Shaping an antibody against a DUF302 domain-containing protein

A lysine sits on a helix just past a short proline-alanine-glycine loop, its positive charge next door to a negative glutamate. It belongs to a DUF302 domain-containing protein from Alphaproteobacteria, the target of the antibody Fv followed here. All structures and all gains or losses in binding are computed predictions, and none has been checked by experiment.

The target sequence, which may be one domain of the protein, is: MTEATTIESAYSFTDTLQRLRSALESKGLTIFAVIDQREAARSVGLDMPPTTLLVYGNPKGGTPLMLAAPDFGLELPLKVLVREDPARKTLVVYLSAKTLEGKHGLPAGLAEKLAGAEPLIAAAVSAGKSN

The starting Fv is: VH: EVQLVESGGGLIQPGGSLRLSCVVSGFIVGKNMVSWIRQAPGKGLEWVSVIAGPRYIEYADSVKGRFTISRDSSQNTLYLQMNSLRAEDTAVYYCARDYLNVLAWGQGTLVTVSS VL: DIQMTQSPSPLSASVGDRVTITCQASQDILNNLNWYQQKPGKAPKLLIHDADKLEAGVPSRFSGSGSGTDFTFTISSLQPEDIATYYCQQNDVTRTTFGGGTKVEIK

This is the structural model for those sequences.
């Protein structure tokens, strides 16, 4: 069964989004889309807790994988979800690259090419003591 | 156990052609990312070519148009067809499996391009 | 392609010395860098993967560090069997590239 990785952010919802966008972009990753689900819910008269999906990637990394396995495009670009829980804690949720292994005929071990951003996400939302 | 065994190297004149073979065991060549990497005598490592899946093939600029990577899944073998060989193509040629972001290497086969 | 600049190019050191080799990438490669050891007549052997992770069976005197563009490989106490050429390799993209190599010799 596929399990999501969940990290509690040391920061508010808004600051978490800003830190994630900055961290990903500073390392040359592209933010393809920012999907504000609360805003979408409100547009049809509904509401929900703050929930935003960041869609990100690097065409230089992703294109070889899609050429190696054409239907793997269903899994790309990568995604990270930022949401508030009922206690107003901000959670960062994503499916690890390991969950993509072998999907759609992807050659063995190749999903690991997508794993490099995961430590970056974790670092961006942790209370850092680094200089 | 993953093994890669290169063969087909030898002495060839400039302008000649040679086909290298790499027989693999412990994995299926058609289901993996596999590469050719070369090392000229006394020099560093230079990536040459990679193949993965039905449509992903890349070549280093120095060999593009002259070399062709291919594979035969029934024989579990990777190939490098080298045409229009030049003196600067003289090297030990390694095949390698790129798996979980690391390379597993064969022992290499020497190609010498000389008059 | 991503250029990998490795230094020093040759290196002479005494047994027991701390040896440090550096590798700089032309762009941010996160932690996607490996270190290989190559002895004459042999294929390269993986020592360190993902910048700082020691491969099973590799002696603990070898270590790696760094991320982004600047990476360091260290031999804490050089042994005679460590005479070899060392290469960094970026695996951030499938068009992988290598540093120029550092030949380590005993002086």
């Amino acid at each position: 069964m596929t399990e999501a990785t969940t990290i509690e952010s040391a920061y508010s919802f808004t600051d978490t989004l800003q830190r994630l966008r900055s961290a990903l972009e500073s390392k040359g990753l592209t933010i393809f889309a920012v999907i504000d689900q609360r805003e979408a819910a409100r547009s049809v008269g509904l509401d929900m807790p703050p929930t935003t999906l960041l869609v990100y990637g690097n065409p230089k990394g992703g294109t070889p994988l899609m050429l190696a396995a054409p239907d793997f495009g269903l899994e790309l670009p990568l995604k990270v979800l930022v949401r508030e829980d009922p206690a107003r804690k901000t959670l960062v949720v994503y499916l690890s690259a390991k969950t993509l292994e072998g999907k759609h005929g992807l050659p063995a071990g190749l999903a690991e090419k997508l794993a490099g951003a995961e430590p970056l996400i974790a670092a961006a939302v942790s209370a850092g003591k680094s200089n | 156990e993953v093994q890669l065994v290169e063969s087909g190297g030898g002495l060839i004149q400039p302008g000649g052609s040679l086909r290298l073979s790499c027989v693999v065991s412990g994995f299926i060549v058609g289901k993996n990312m596999v590469s050719w990497i070369r090392q000229a005598p006394g020099k560093g490592l230079e990536w040459v070519s990679v193949i993965a899946g039905p449509r992903y093939i890349e070549y280093a600029d120095s060999v593009k148009g002259r070399f062709t990577i291919s594979r035969d899944s029934s024989q579990n073998t990777l190939y490098l067809q080298m045409n229009s060989l030049r003196a600067e193509d003289t090297a030990v040629y390694y095949c390698a499996r790129d798996y979980l972001n690391v390379l597993a290497w064969g022992q290499g086969t020497l190609v010498t391009v000389s008059s | 392609d991503i250029q990998m600049t490795q230094s020093p190019s040759p290196l002479s050191a005494s047994v027991g010395d701390r040896v440090t080799i550096t590798c700089q990438a032309s762009q941010d490669i996160l932690n996607n860098l490996n270190w290989y050891q190559q002895k004459p007549g042999k294929a390269p052997k993986l020592l360190i993967h993902d910048a700082d992770k020691l491969e099973a069976g590799v002696p603990s005197r070898f270590s790696g560090s760094g991320s982004g563009t600047d990476f360091t490989f260290t031999i804490s106490s050089l042994q005679p069997e460590d005479i070899a050429t060392y290469y960094c390799q970026q695996n951030d993209v499938t068009r992988t590239t290598f540093g120029g190599g550092t030949k380590v010799e005993i002086k």

Numbering runs sequentially along each chain and follows no antibody scheme. The lysine is target K113, its neighbor is E112, and the loop is P107, A108 and G109. The heavy chain covers this region and a helical patch at target P64, L67 and A68, while the light chain reaches target K27 and K60. Each candidate is made from the running best and compared with it.

What happens with heavy-chain N32R+G53F+L100Q and light-chain L30T together? Heavy-chain N32 grazes target P107 and A108, G53 grazes A68 and P107, and L100 rests on G109 with a hydrogen bond between their backbones. Light-chain L30 lies against target K27 and G116.

The candidate scores far below the start, and its pose is too uncertain to read. A phenylalanine may not fit where a glycine was, but no single mutation can be blamed.

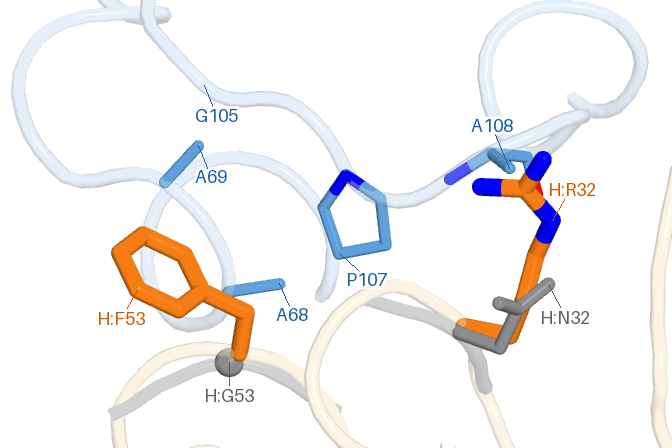
Heavy-chain G53F and N32R are overlaid on the starting pose near target A68, P107 and A108, with old side chains gray, new ones orange and target residues blue. Only one of the repeated predictions is pictured each time, with dashes for its possible hydrogen bonds; some don't hold up in repeat predictions, and the text doesn't count them.

How does heavy-chain Y99M fare? The tyrosine, in CDR-H3, lies against target A108 and G109.

The mutation is predicted to destabilize the complex severely, and no reliable pose emerges. Alanine and glycine leave the target's backbone exposed, and a flat ring probably covers such a surface better than a flexible methionine does.

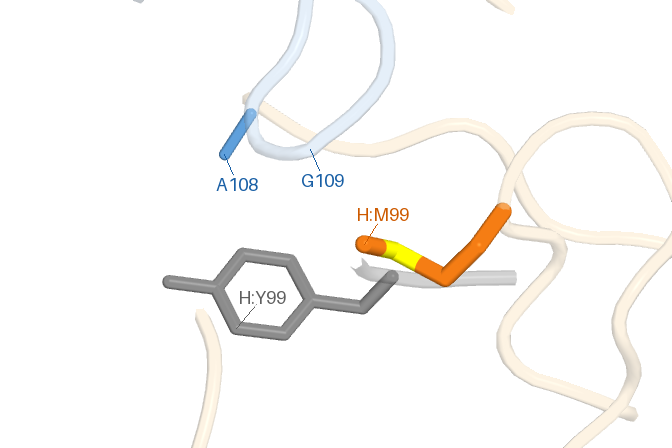
Heavy-chain Y99M is shown beside target A108 and G109.

And heavy-chain N101S, two positions along? The asparagine presses against target E112 and hydrogen-bonds to its backbone.

The predicted effect is strongly negative, with no trustworthy placement of the antibody. Serine is also polar, but it is shorter and may be unable to reach what the amide reaches.

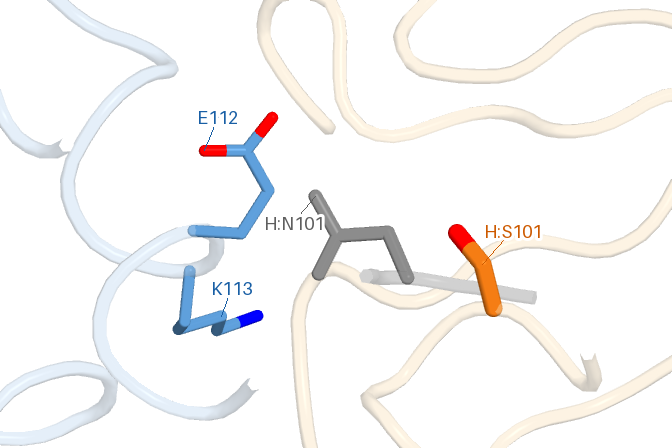
Heavy-chain N101S is shown with target E112 and K113.

What comes of heavy-chain M33W+P54M+D98Q+N101Y? M33 sits against target L110, and P54 brushes L67, A68 and P70. D98 forms a salt bridge with target K113, and N101 contacts E112.

This candidate underperforms in silico by a wide margin and has no dependable pose. Losing the charge opposite K113, replacing the asparagine and adding bulk beside L110 are all plausible causes that cannot be separated here.

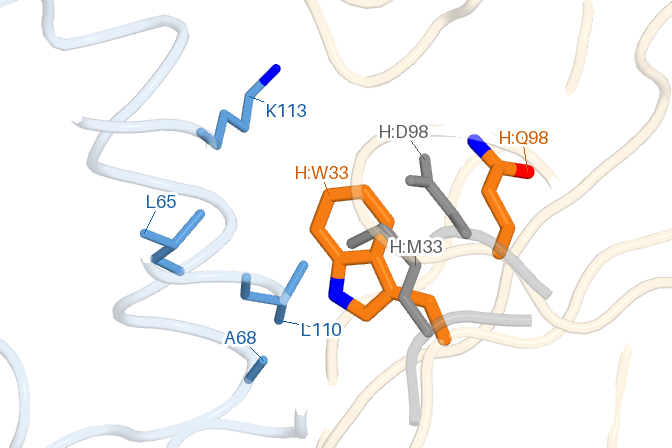
Heavy-chain M33W and D98Q are shown among target L65, A68, L110 and K113.

Does light-chain L30I make a difference? The leucine, in CDR-L1, touches target K27 and G116.

The candidate scores about level with the start, which remains the running best. The isoleucine touches target G116 and L120 and leaves K27. Elsewhere, heavy-chain P54 settles on target P70, and the backbones of heavy-chain R55 and light-chain N91 bond to L67 and K113 respectively, while heavy-chain N101 loses its bond to E112. Contacts can evidently rearrange without a net predicted gain.

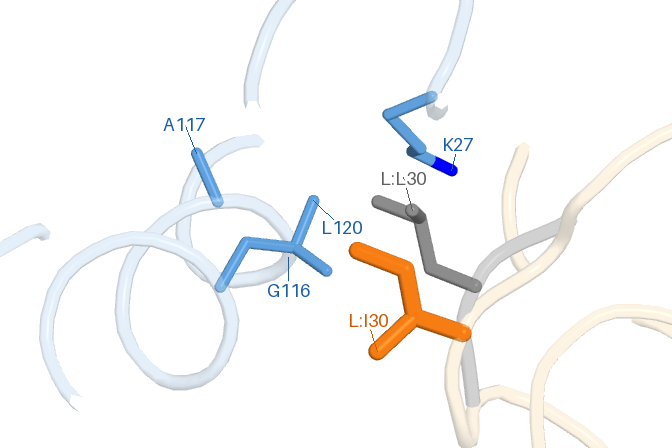
Light-chain L30I is shown near target K27, G116 and L120.

What about heavy-chain P54E? This CDR-H2 proline makes only glancing contact with target L67, A68 and P70.

The mutation is predicted to stabilize the complex and is carried forward. E54 lies against target P70 and makes a backbone-to-backbone hydrogen bond with A68, and neighboring heavy-chain R55 makes another with L67. No salt bridge appears, so the benefit may come from the main chain: proline restricts a loop's shape and has no amide hydrogen to donate.

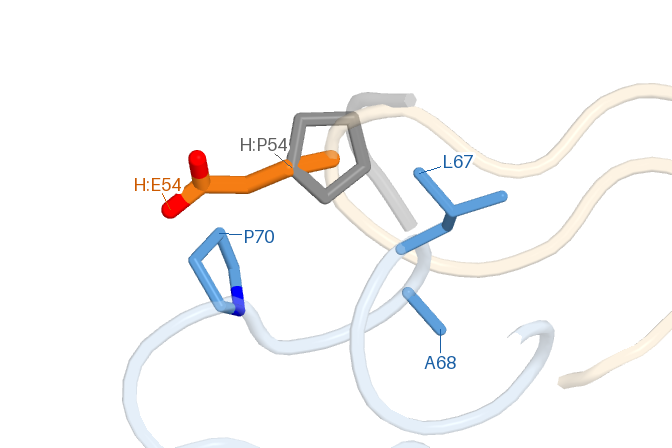
Heavy-chain P54E is shown against target L67, A68 and P70.

How does heavy-chain D98E combine with light-chain T94L? D98 pairs with the charge of target K113, and T94, in CDR-L3, rests on target P64.

The pair scores below the running best and is dropped. E98 keeps the salt bridge, L94 touches both P64 and K113, and the backbone of light-chain N91 bonds to K113. These added contacts do not explain the loss, though a larger, greasier side chain might sit poorly beside the lysine.

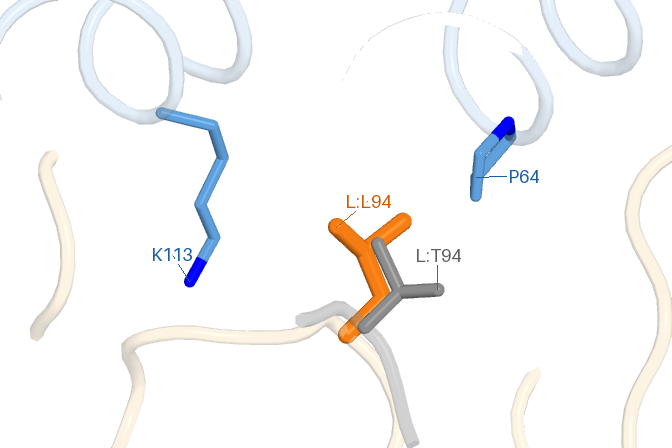
Light-chain T94L is shown with target P64 and K113.

What follows from heavy-chain D98G with light-chain L30F? D98 is still the salt-bridge partner of target K113, and in the running best L30 touches target K27, G116 and L120.

The predicted effect is sharply negative, and the pose cannot be trusted. Glycine removes the charge and loosens CDR-H3, while phenylalanine may crowd the light-chain contact. Either could be responsible.

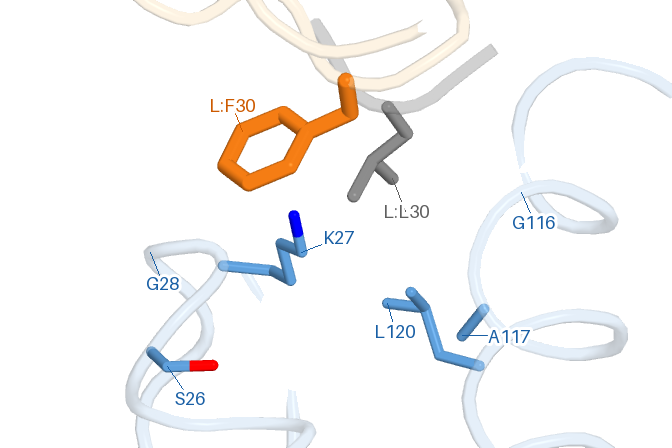
Light-chain L30F is shown near target K27, G116 and L120.

How does heavy-chain D98E do alongside light-chain N91S? Both original residues face target K113, D98 through its salt bridge and N91 with only a faint touch.

This pair outperforms the running best in silico, and both mutations are kept. E98 retains the salt bridge, and the backbone of S91 hydrogen-bonds to K113. Asparagine made that bond in earlier candidates without a gain, so the bond alone is an unlikely explanation. Perhaps the smaller serine leaves room for the lysine and its longer partner. Since D98E appears in both pairings, the earlier loss points toward T94L, although D98E has not been tested alone.

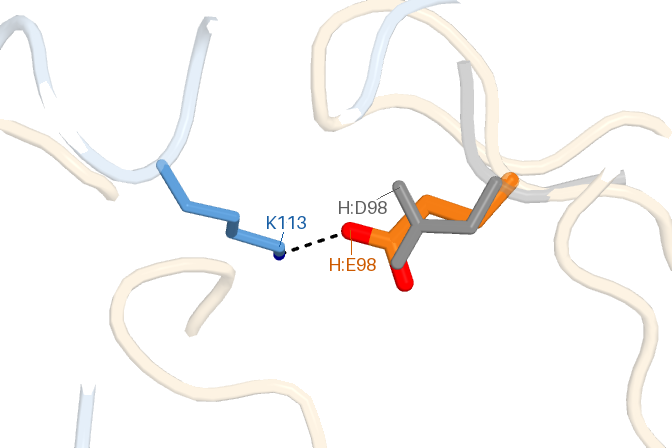
Heavy-chain D98E is shown facing target K113.

What does heavy-chain N32M+A52I+Y99M+L100N do? N32 skims target P107 and A108, and A52 skims A68 and P107. Y99 covers target A108 and G109, and L100 leans on G109.

The set is predicted to destabilize the complex greatly. M32 only brushes P107, I52 presses on A68 and P107, M99 contacts A108 alone, and N100 bonds to G109 through the backbone. Heavy-chain E54 and R55 lose their backbone bonds, and E54 leaves P70. The isoleucine may wedge CDR-H2 away, but Y99M was very costly by itself and could account for much of the drop.

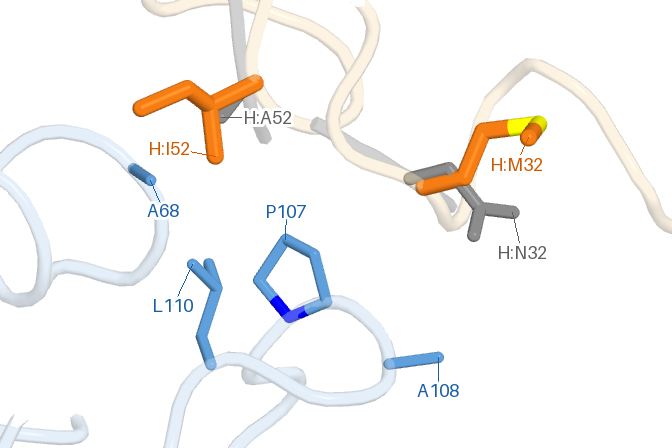
Heavy-chain A52I and N32M are shown near target A68, P107 and A108.

What if the only mutation is heavy-chain A52D? The alanine's methyl group sits at the edge of contact with target A68 and P107.

The candidate scores far below the running best, with no credible pose. An aspartate here would probably shed water without finding a compensating charge. Together with the isoleucine candidate, this suggests a tight spot suited to a small, uncharged residue.

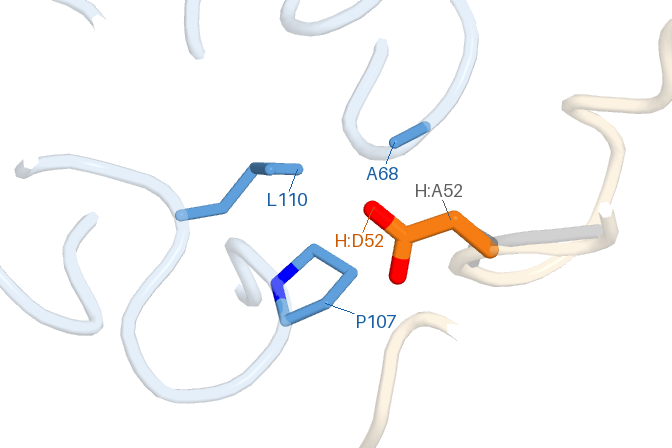
Heavy-chain A52D is overlaid on the running best's pose near target A68, P107 and L110.

Where does light-chain V93E lead? The valine touched target K60 at the start, but in the running best it only grazes K113.

The predicted effect is essentially neutral, and the mutation is not kept. E93 lies against K60 and forms a salt bridge with it. If the pair is exposed to water, the attraction may do little more than repay the cost of ordering and partly drying two charged side chains.

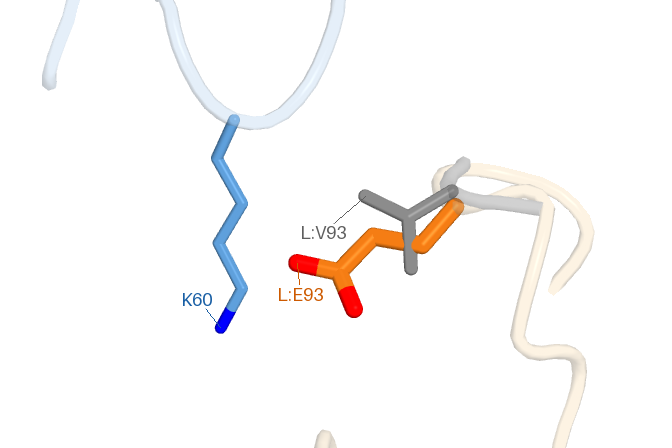
Light-chain V93E is shown with target K60.

What results from heavy-chain N32Y+R55L with light-chain L30G+V93E? Heavy-chain N32 is in marginal contact with target P107 and A108, and R55 bonds to L67 backbone to backbone. Light-chain L30 touches target K27, G116 and L120, and V93 just reaches K113.

The candidate scores above the running best and replaces it, with all its mutations. Y32 rests on A108, and L55 keeps the backbone bond while adding nonpolar contact with L67. G30 has no persistent target contact, and E93 pairs with K60. Because V93E was neutral alone, the new heavy-chain packing is a reasonable explanation, but relief from removing L30 or cooperation among the mutations is also possible.

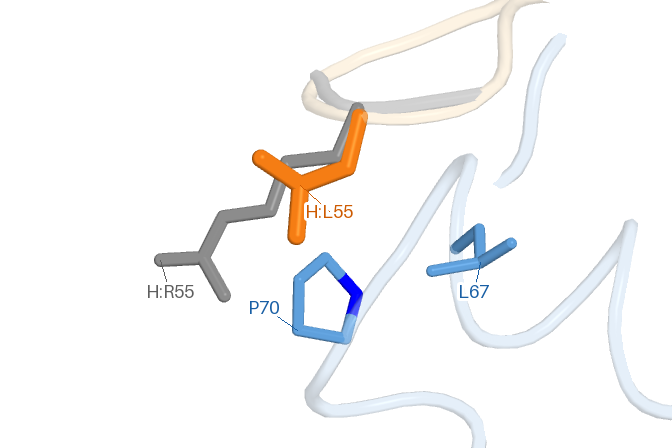
Heavy-chain R55L is shown beside target L67 and P70.

What is the effect of heavy-chain Y32F? The tyrosine lies against target A108, and the mutation removes only its hydroxyl.

The two designs perform about equally in silico, so tyrosine stays. F32 makes the same contact with A108, suggesting that the hydroxyl contributes little.

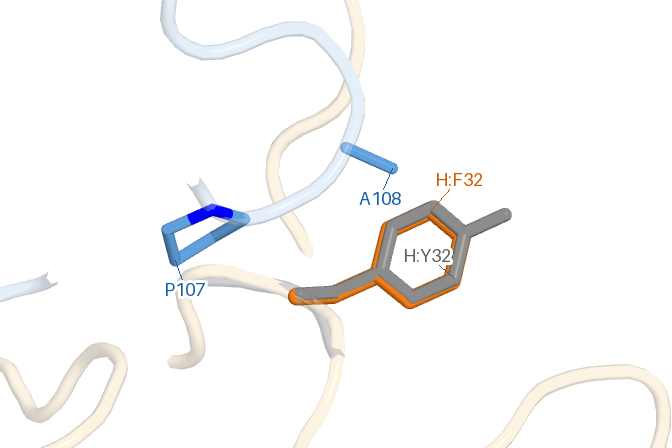
Heavy-chain Y32F is shown near target P107 and A108.

How does heavy-chain E98F with light-chain E93D turn out? The glutamates form salt bridges, E98 with target K113 and E93 with target K60.

The predicted effect is negative, and the running best stands. D93 still pairs with K60, but F98 gives up the salt bridge and contacts target L110. The backbone of light-chain D92 gains a bond to K113, while heavy-chain N101 loses its contact with E112 and the hydrogen bond it had been making to K113. Disruption around K113 is the likelier cause, though the mutations were not tested separately.

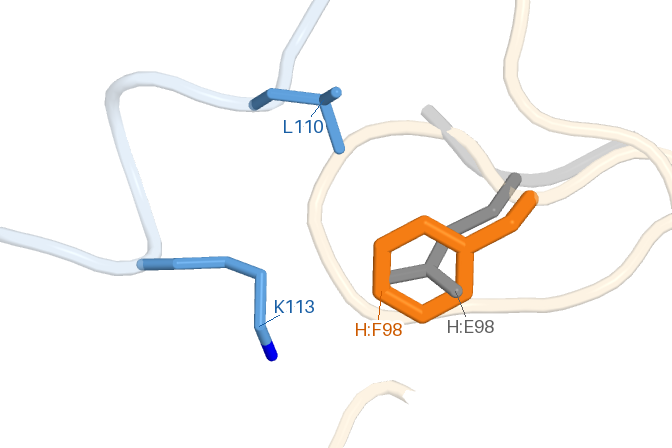
Heavy-chain E98F is shown with target L110 and K113.

The best design overall carries heavy-chain N32Y+P54E+R55L+D98E and light-chain L30G+N91S+V93E. It scores far above the start, and its interface is predicted with confidence.

Its sequence is: VH: EVQLVESGGGLIQPGGSLRLSCVVSGFIVGKYMVSWIRQAPGKGLEWVSVIAGELYIEYADSVKGRFTISRDSSQNTLYLQMNSLRAEDTAVYYCAREYLNVLAWGQGTLVTVSS VL: DIQMTQSPSPLSASVGDRVTITCQASQDIGNNLNWYQQKPGKAPKLLIHDADKLEAGVPSRFSGSGSGTDFTFTISSLQPEDIATYYCQQSDETRTTFGGGTKVEIK

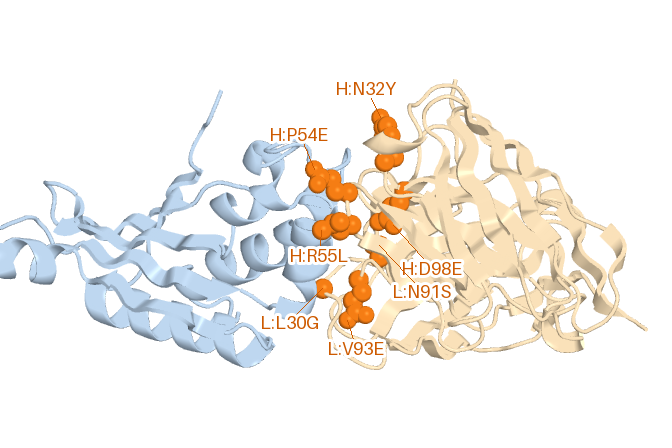
The whole final complex is shown with the target pale blue, the antibody pale orange and the side chains that differ from the start as orange spheres.

The predictions favor a binder that surrounds target K113 with polar partners: an acidic side chain at heavy-chain 98, asparagine at heavy-chain 101, and the backbone of light-chain 91, where serine accompanies a gain. Over the target's P107 to G109 loop they favor tyrosine at heavy-chain 99 and accept either tyrosine or phenylalanine at 32. Heavy-chain K31 bonds to the A108 backbone, L100 rests on G109 and M33 on L110, though their individual worth is untested.

At target P64 to P70, the favored arrangement is backbone hydrogen bonding from heavy-chain 54 and 55, with glutamate in place of proline at 54 and nonpolar contact from L55 and Y56. On the light chain, D28 and E93 meet target K27 and K60, although the K60 bridge brings no predicted gain alone, and position 30 need not touch the target. The predictions argue against charge, and probably bulk, at heavy-chain 52, against methionine at 99 or serine at 101, and, less directly, against losing the acid at heavy-chain 98 or putting leucine at light-chain 94.